The target was a pyrin domain-containing protein from Characoidei, possibly just one domain of it.

Target sequence: MTTICKVLIDILDDLTGKDFKRFKWYMTDGKLNDIKSIARSKLENTSVEETVDLMIDQYKQDAGEVAEKILKNMEQNNLAEQLKNKLSEGTK

Starting antibody Fv, numbered sequentially along each chain: VH: QVQLQQSGPELVRPGVSVKISCKGSGHTFTDYETHWVRQSHVKSLEWIGVIDSFFLDTNYNQRFKGKATMTVDKSSSTAYLELARLTSEDSAIYYCSRDYIYGPAQLEYWGQGTTLTVSS VL: DIMLTQSPLSLPVSLGDQASISCRSSQGLSKSNGNPAIEWYLQKPGQSPKLLIYKVSNRASGVPDRFSGSGSGTDFILKISRVEAEDLGVYYCFQDGRNPHTFGGGTKLEIK

Folding the sequences together gives this model.
Amino acid sequence: MTTICKVLIDILDDLTGKDFKRFKWYMTDGKLNDIKSIARSKLENTSVEETVDLMIDQYKQDAGEVAEKILKNMEQNNLAEQLKNKLSEGTK
Amino acid sequence: QVQLQQSGPELVRPGVSVKISCKGSGHTFTDYETHWVRQSHVKSLEWIGVIDSFFLDTNYNQRFKGKATMTVDKSSSTAYLELARLTSEDSAIYYCSRDYIYGPAQLEYWGQGTTLTVSS
Amino acid sequence: DIMLTQSPLSLPVSLGDQASISCRSSQGLSKSNGNPAIEWYLQKPGQSPKLLIYKVSNRASGVPDRFSGSGSGTDFILKISRVEAEDLGVYYCFQDGRNPHTFGGGTKLEIK
């Protein structure tokens, strides 16, 4: 399990169920301009762990940046900051 | 405006299963999630779980895993709660509640309730 | 499970009185994001619960401004500035910050 995978799971586990659905929603078609969408059918009934696997497959090294962008669009600024800090710790 | 109509009251024997429906109108079903809540004399309100209509994600109160099964039918704008292996402790009023998946509240719109009586 | 303890269990009032209903959680309700996830509901006899307050302090659509919510940490309060007959019933607090979501035991607002 990669460092970014563990960090993303940890962050997304802090979302409430409704907020986790909103996070997934932002990855679907037409929601955010500068990211490649993930098909709604692939995100159906997915756990946090499964969703992170899809993000890493889709976004590769950009998965952290995509997650941060989504969290900011959700006004989850505390989690976005935590994500940014945890990823910086991994590269130091 | 969101309106929720639940199926009628049920009187059943112990050990059987029952399926309660919650049909909605006045909204785009796939933008909503449906919560199930029960209310009894002994215990007040208990949250059973939630199912959304966009991702079909379910989240169950662990107390009700194995007892409750939530499903949706997108074509009829209807959510279902199936209750298995009923006992007298399952006698309660069962409510569906729906809320917009992007909204800040959880339980904004409520059905009228379905009374379940499990007789001995 | 998070236990929500409401007090008082019964609150007799005269019309026009101010009323305060307390909801105390057994643990902090937000994860590290600081999101307080308390809602308040009123249930009148023979009716479904009705949303009054969400996110601690925001009134739902159509809810009069005599209702206000406040609180932080583990302590939350619903206030009614001038009780009217239509406000009588049972008030429930509800948390969605932790799974499973849980309700308080209820506070009955009734005429003296």

All structures and outcomes here were computed, not measured, with each effect judged at the modelled binding interface.

The first mutant combined heavy p.Phe54Gln and p.Ile101Tyr. Heavy Phe54, in CDR-H2, had rested against target Trp25, Thr28 and Arg40, with a backbone hydrogen bond to Arg40, while heavy Ile101, in CDR-H3, had grazed target Lys18 and Arg22. The pair was predicted to weaken binding greatly. The complex could not be modelled reliably, so neither the new contacts nor the responsible swap could be identified.

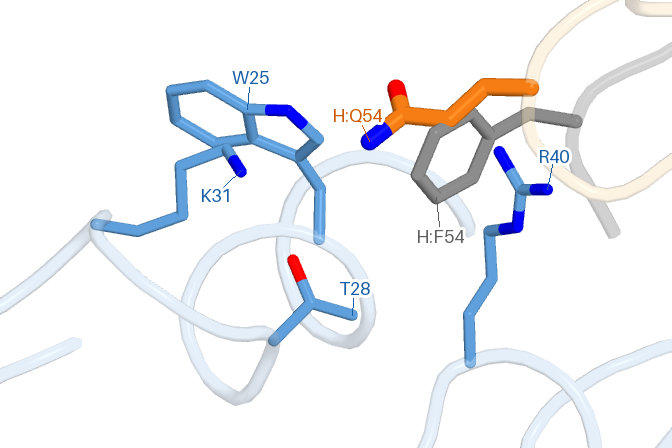
Heavy p.Phe54Gln with target Trp25, Thr28, Lys31 and Arg40, showing the old side chain in gray, the new one in orange and target residues in blue. Only one of the repeated predictions is pictured each time, with dashes for its possible hydrogen bonds; a bond that most other predictions lack is treated as absent in the text.

Light p.Arg98Met replaced a CDR-L3 arginine that had no consistent contact with the target. Predicted binding was essentially unchanged, and the starting design stayed. Methionine made no lasting contact either, which probably explains why losing the charge mattered so little.

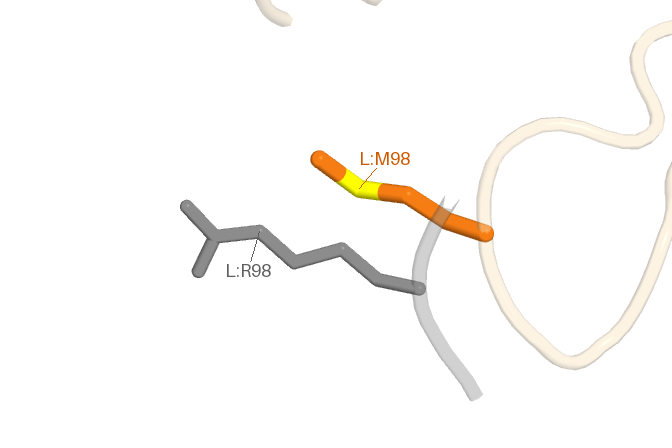
Light p.Arg98Met, with no target residue near enough to draw.

Heavy p.Glu33Gln came with light p.Ser30Asn. Heavy Glu33, in CDR-H1, had formed a salt bridge with target Lys21, and light Ser30, in CDR-L1, had no regular partner. This mutant was predicted to bind more tightly and became the best design so far. Heavy Gln33 hydrogen-bonded to target Lys21, while light Asn30 stayed out of contact. A neutral polar group apparently sufficed beside this lysine, though neither swap was tested alone.

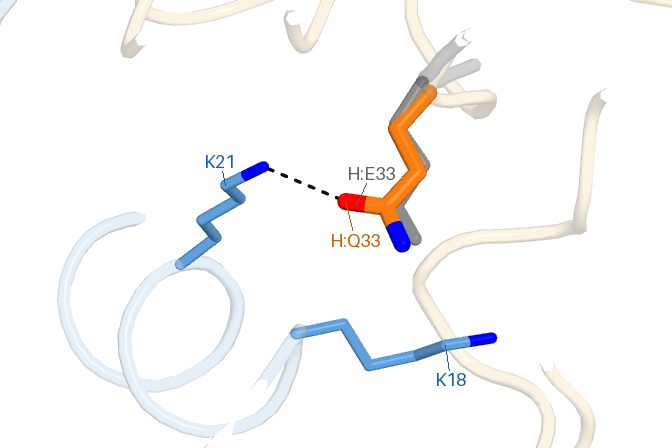
Heavy p.Glu33Gln with target Lys18 and Lys21.

Heavy p.Asp57Glu, p.Tyr100Glu and p.Gly103Thr were then added together. Heavy Asp57, in CDR-H2, had paired with target Lys24 and hydrogen-bonded to the backbone of target Asn45. The other two residues, in CDR-H3, had bonded to target Lys18 through their backbones. The swaps were predicted to strengthen binding, and all three were carried forward. Heavy Glu57 kept the old interactions, lay against target Asn45 and gained a salt bridge to target Lys21, which lost its hydrogen bond to heavy Gln33. Both CDR-H3 backbone bonds survived. Glutamate's longer reach and the extra negative charge may have suited this lysine-rich surface, but the credit could not be divided.

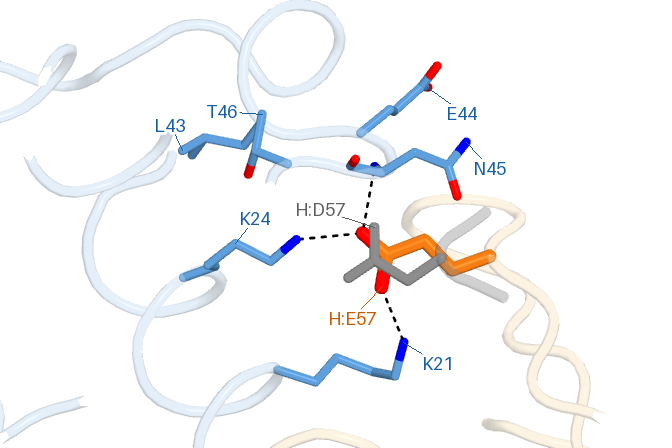
Heavy p.Asp57Glu with target Lys21, Lys24, Glu44 and Asn45.

The next mutant carried heavy p.Phe55Ile, heavy p.Pro104Arg and light p.Gly97Arg. Heavy Phe55, in CDR-H2, had nestled among target Lys21, Lys24, Trp25, Thr28, Arg40, Leu43 and Glu44. Heavy Pro104 had leaned on target Arg22, and light Gly97 had brushed target Thr16. It was predicted to bind much more weakly and was dropped. Heavy Ile55 reached only target Arg40 and Glu44, and heavy Glu57 lost its bridge to target Lys21. Heavy Arg104 paired with target Glu75, while light Arg97 found no partner. A poorly filled phenylalanine site plausibly outweighed the gains, which included contacts from heavy Asp31 to target Trp25.

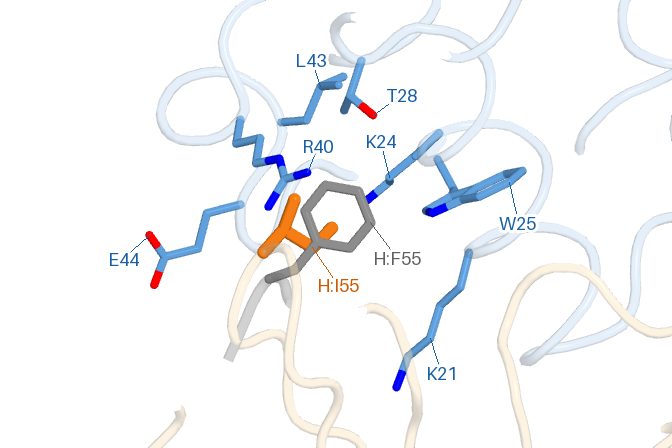
Heavy p.Phe55Ile with target Lys21, Lys24, Trp25, Thr28, Arg40, Leu43 and Glu44.

Light p.Arg98Met was tried again, now in the best design so far, where the arginine still had no stable contact. The swap was predicted to be harmless but no help, and was not kept. Methionine again engaged nothing, consistent with a position outside the interface.

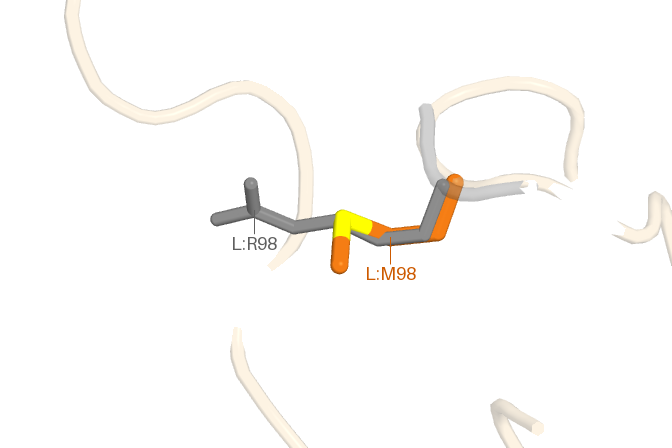
Light p.Arg98Met, with no target residue within drawing range.

Heavy p.Phe54Gly was paired with light p.Ser32Leu. The phenylalanine had covered target Trp25, Thr28 and Arg40, and the CDR-L1 serine had hydrogen-bonded to target Asp14. Together they were predicted to be very harmful and were discarded. Heavy Gly54 offered only a backbone bond to target Arg40, while heavy Ile101 lost touch with target Trp25 and heavy Glu57 lost its bridge to target Lys21. Light Leu32 met target Ile11, Asp14 and Leu79 and made backbone bonds to target Asp14 and Gln82. Those additions probably could not make up for the missing ring.

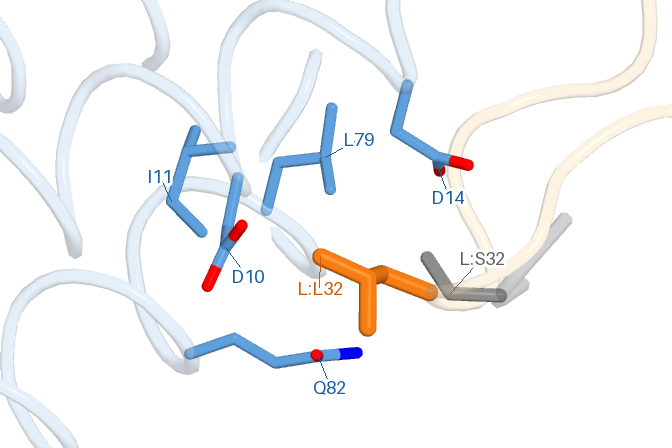
Light p.Ser32Leu with target Ile11, Asp14, Leu79 and Gln82.

Heavy p.Tyr102Glu changed a CDR-H3 tyrosine that had lain against target Trp25 and made a backbone hydrogen bond to target Arg22. It was predicted to strengthen binding greatly, giving a new best design so far. Glutamate preserved both interactions. Elsewhere, heavy Asp31 now touched and hydrogen-bonded to target Trp25, and heavy Gln33 met target Lys18. A smaller, acidic side chain may have let the loops settle closer to this basic surface, although it formed no salt bridge itself.

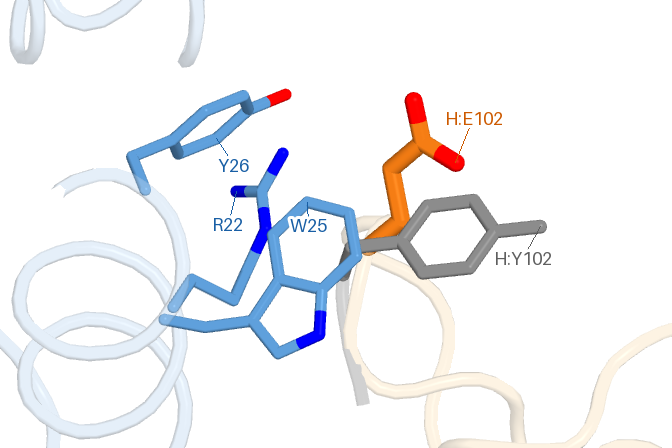
Heavy p.Tyr102Glu with target Arg22, Trp25 and Tyr26.

Heavy p.Glu57Met, heavy p.Pro104Ser and light p.Lys55Leu followed. Heavy Glu57 had bridged target Lys21 and Lys24 and bonded to target Asn45, heavy Pro104 had touched target Arg22, and light Lys55, in CDR-L2, had paired with target Asp19. Much weaker binding was predicted, and the mutant was set aside. Heavy Met57 merely rested on target Asn45, light Leu55 lost contact, and heavy Ser104 hydrogen-bonded to target Arg22. Removing salt bridges from both chains was the likeliest cost.

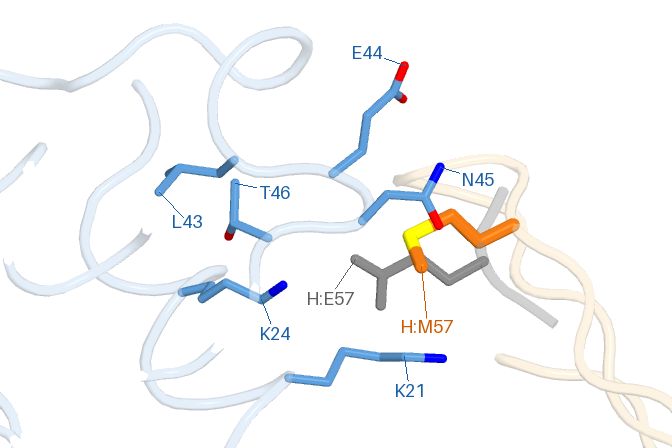
Heavy p.Glu57Met with target Lys21, Lys24, Glu44 and Asn45.

Heavy p.Ala105Tyr altered a CDR-H3 alanine whose backbone had hydrogen-bonded to target Lys18. The swap was predicted to be very harmful and was not adopted. Tyrosine pressed against the lysine without that bond, and heavy Asp31 came away from target Trp25. New links from light Asp96 to target Lys18 and from heavy Glu102 to target Tyr26 did not compensate. The bulky ring probably shifted the loop.

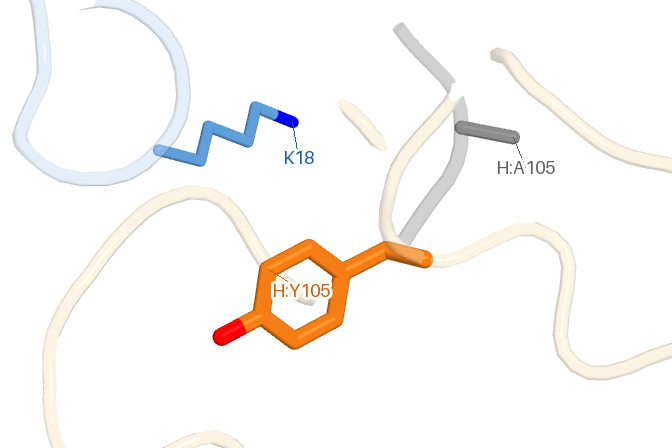
Heavy p.Ala105Tyr with target Lys18.

Heavy p.Gln106Asn shortened a CDR-H3 side chain that had rested on target Lys18. It was predicted to leave binding about the same, so glutamine stayed. Asparagine only skimmed the lysine, suggesting that this contact contributed little.

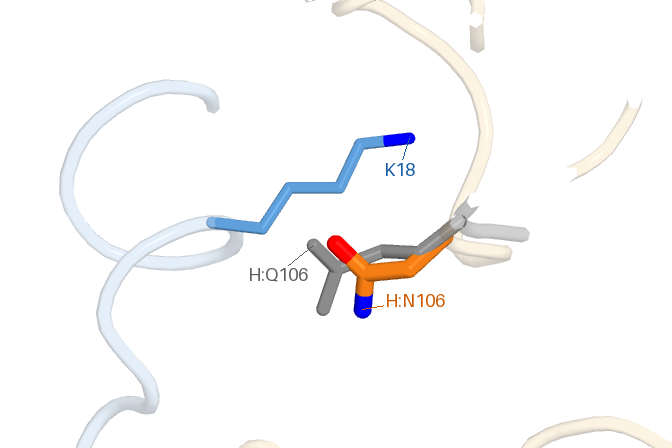
Heavy p.Gln106Asn with target Lys18.

Another mutant joined heavy p.Asp31Arg, heavy p.Asp52Gln and light p.Ala37Ser. Heavy Asp31, in CDR-H1, had hydrogen-bonded to target Trp25, heavy Asp52, in CDR-H2, had formed a salt bridge with target Lys21, and light Ala37 had grazed target Thr16. The combination was predicted to weaken binding sharply and was rejected. Heavy Arg31 hardly reached the tryptophan, heavy Gln52 touched the lysine without a salt bridge, and light Ser37 behaved like alanine. Heavy Gln33 and Phe55 also lost contact with target Lys21. Removing acids and adding a positive charge probably suited this basic face poorly.

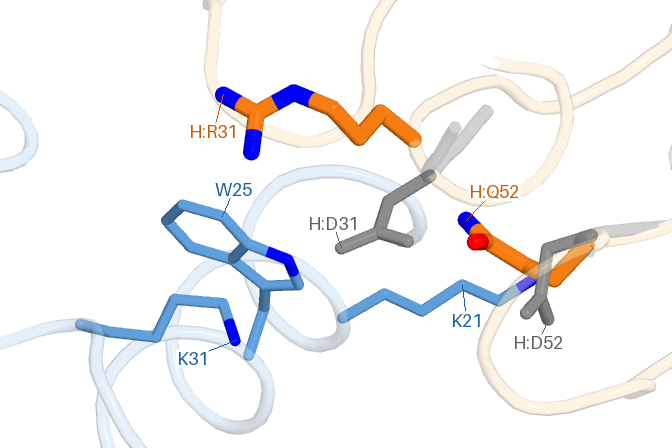
Heavy p.Asp31Arg and p.Asp52Gln with target Lys21, Trp25 and Lys31.

Heavy p.Phe54His was made alone, replacing the ring that sat against target Trp25, Thr28 and Arg40. It was predicted to bind more weakly, and phenylalanine was retained. Histidine kept the same neighbours and added a hydrogen bond to target Thr28, but heavy Glu57 lost its bridge to target Lys21. The site seemed to prefer a large nonpolar ring, in line with the earlier mutants containing glutamine or glycine here.

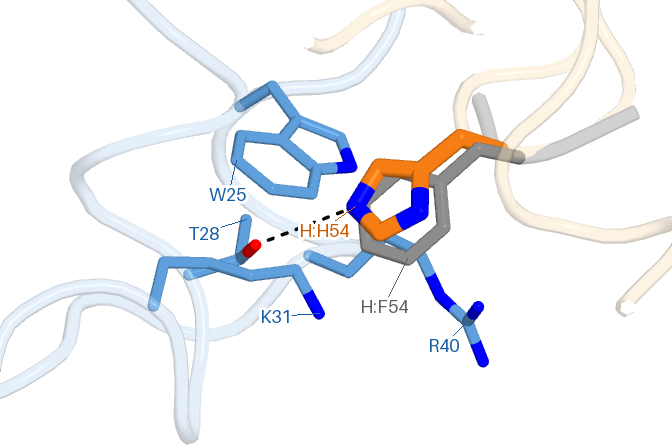
Heavy p.Phe54His with target Trp25, Thr28, Lys31 and Arg40.

Heavy p.Phe55Leu was combined with heavy p.Ile101Val. The phenylalanine had spanned the site from target Lys21 and Trp25 to Leu43 and Glu44, and the isoleucine had contacted target Lys21, Arg22 and Trp25. A large loss of binding was predicted, so neither was kept. Heavy Val101 held its partners, but heavy Leu55 no longer reached target Lys21, Trp25 or Thr28. As with isoleucine at heavy 55, an aliphatic side chain seemed unable to replace the ring, though valine may have shared the blame.

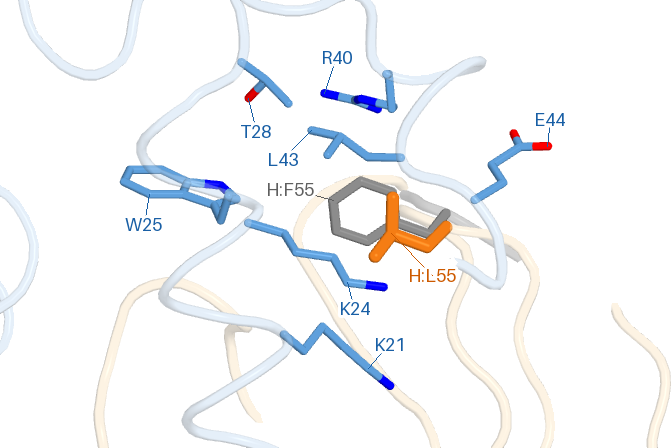
Heavy p.Phe55Leu with target Lys21, Lys24, Trp25, Thr28, Arg40, Leu43 and Glu44.

Heavy p.Pro104Asp replaced the CDR-H3 proline lying against target Arg22. The prediction showed no real change in binding, and proline remained. Aspartate formed a salt bridge with that arginine but also approached target Asp19 and Glu75, so attraction and repulsion may have cancelled.

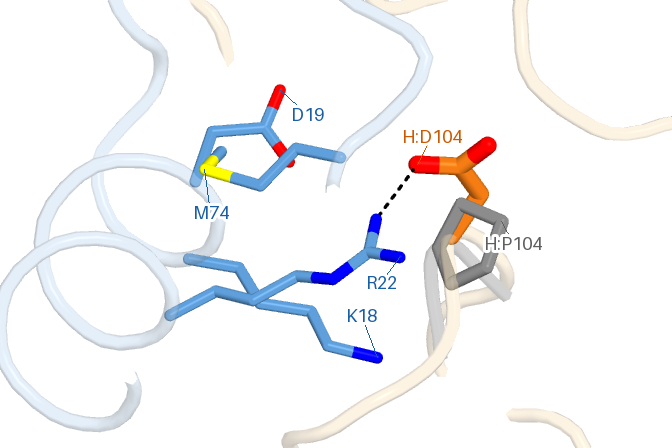
Heavy p.Pro104Asp with target Lys18, Asp19, Arg22 and Met74.

Heavy p.Ala105Val returned to the alanine whose backbone bonded to target Lys18. This swap was predicted to weaken binding and was left out. Like tyrosine, valine touched the lysine but lost the backbone bond, and heavy Asp31 again parted from target Trp25. Even modest extra bulk appeared to disturb the fit.

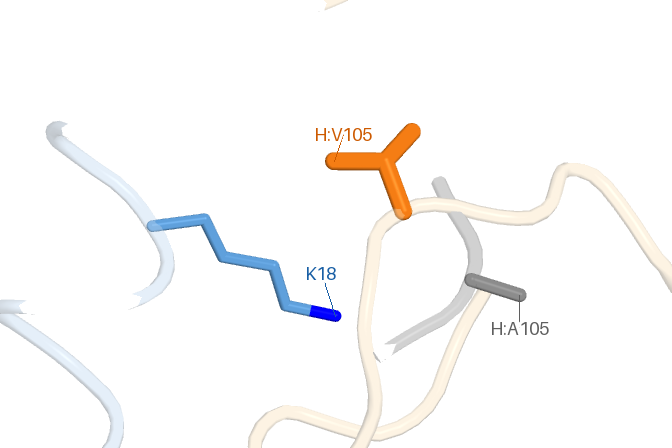
Heavy p.Ala105Val with target Lys18.

Heavy p.Ile101Thr changed the isoleucine set among target Lys21, Arg22 and Trp25. The mutant was predicted to bind far more weakly and was not pursued. Threonine still touched target Arg22 and Trp25 but missed Lys21, which also lost its salt bridge to heavy Asp52 and its contact with heavy Gln33. Isoleucine's size and nonpolar surface may have helped hold that lysine among its partners.

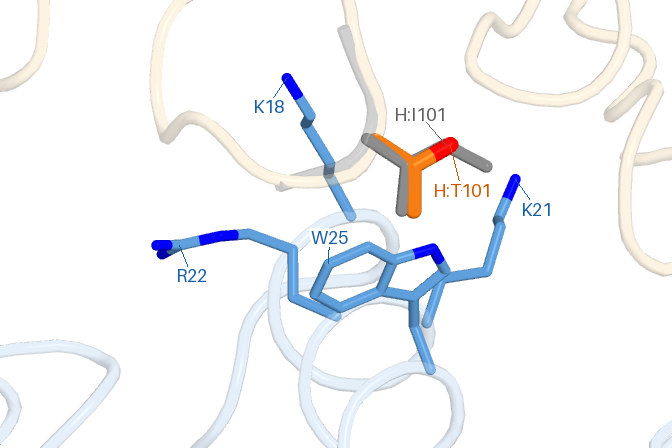
Heavy p.Ile101Thr with target Lys18, Lys21, Arg22 and Trp25.

Light p.Lys55Arg exchanged the lysine that had paired with target Asp19. It was predicted to be neither helpful nor harmful, and lysine stayed. Arginine preserved the salt bridge but came close to the like-charged target Arg22, which may have offset any benefit.

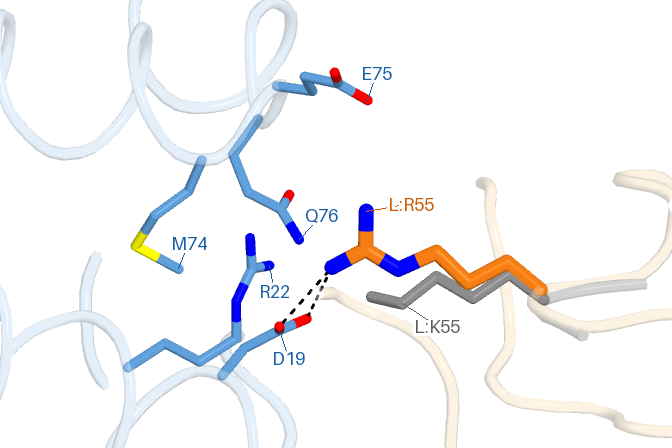
Light p.Lys55Arg with target Asp19, Arg22 and Glu75.

The best design overall carried heavy p.Glu33Gln, p.Asp57Glu, p.Tyr100Glu, p.Tyr102Glu and p.Gly103Thr, plus light p.Ser30Asn. It was predicted to bind much more tightly than the starting design, with a confidently modelled interface.

Final sequence: VH: QVQLQQSGPELVRPGVSVKISCKGSGHTFTDYQTHWVRQSHVKSLEWIGVIDSFFLETNYNQRFKGKATMTVDKSSSTAYLELARLTSEDSAIYYCSRDEIETPAQLEYWGQGTTLTVSS VL: DIMLTQSPLSLPVSLGDQASISCRSSQGLNKSNGNPAIEWYLQKPGQSPKLLIYKVSNRASGVPDRFSGSGSGTDFILKISRVEAEDLGVYYCFQDGRNPHTFGGGTKLEIK

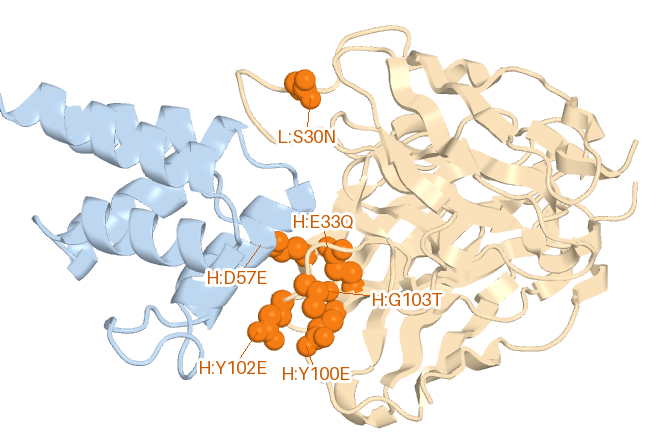
The whole final complex, with the target in pale blue, the binder in pale orange and side chains that differ from the start as orange spheres.

Against this target, the predictions favored a nonpolar core surrounded by acidic groups. The core was phenylalanine at heavy 54 and 55, covering the patch around target Trp25, Thr28 and Arg40, with isoleucine at heavy 101 against target Lys21, Arg22 and Trp25. Around it, they favored acids at heavy 52 and 57 for target Lys21 and Lys24, and glutamate at heavy 102, the only swap predicted to help on its own. Heavy Asp31 beside target Trp25 belonged to the same arrangement.

Target Lys18 was held by heavy Asp99 and the CDR-H3 backbone, where alanine at heavy 105 fared better than larger residues. The light chain supplied a positive charge at position 55 for target Asp19 and polar contacts to target Asp14 and Gln76. Light 98 and heavy 104 and 106 tolerated the single swaps tried, without gain. The predictions argued against shrinking the core or making it polar, crowding heavy 105, and stripping acids from the basic face, although heavy 33 accepted glutamine. New contacts elsewhere did not rescue mutants that gave up these features.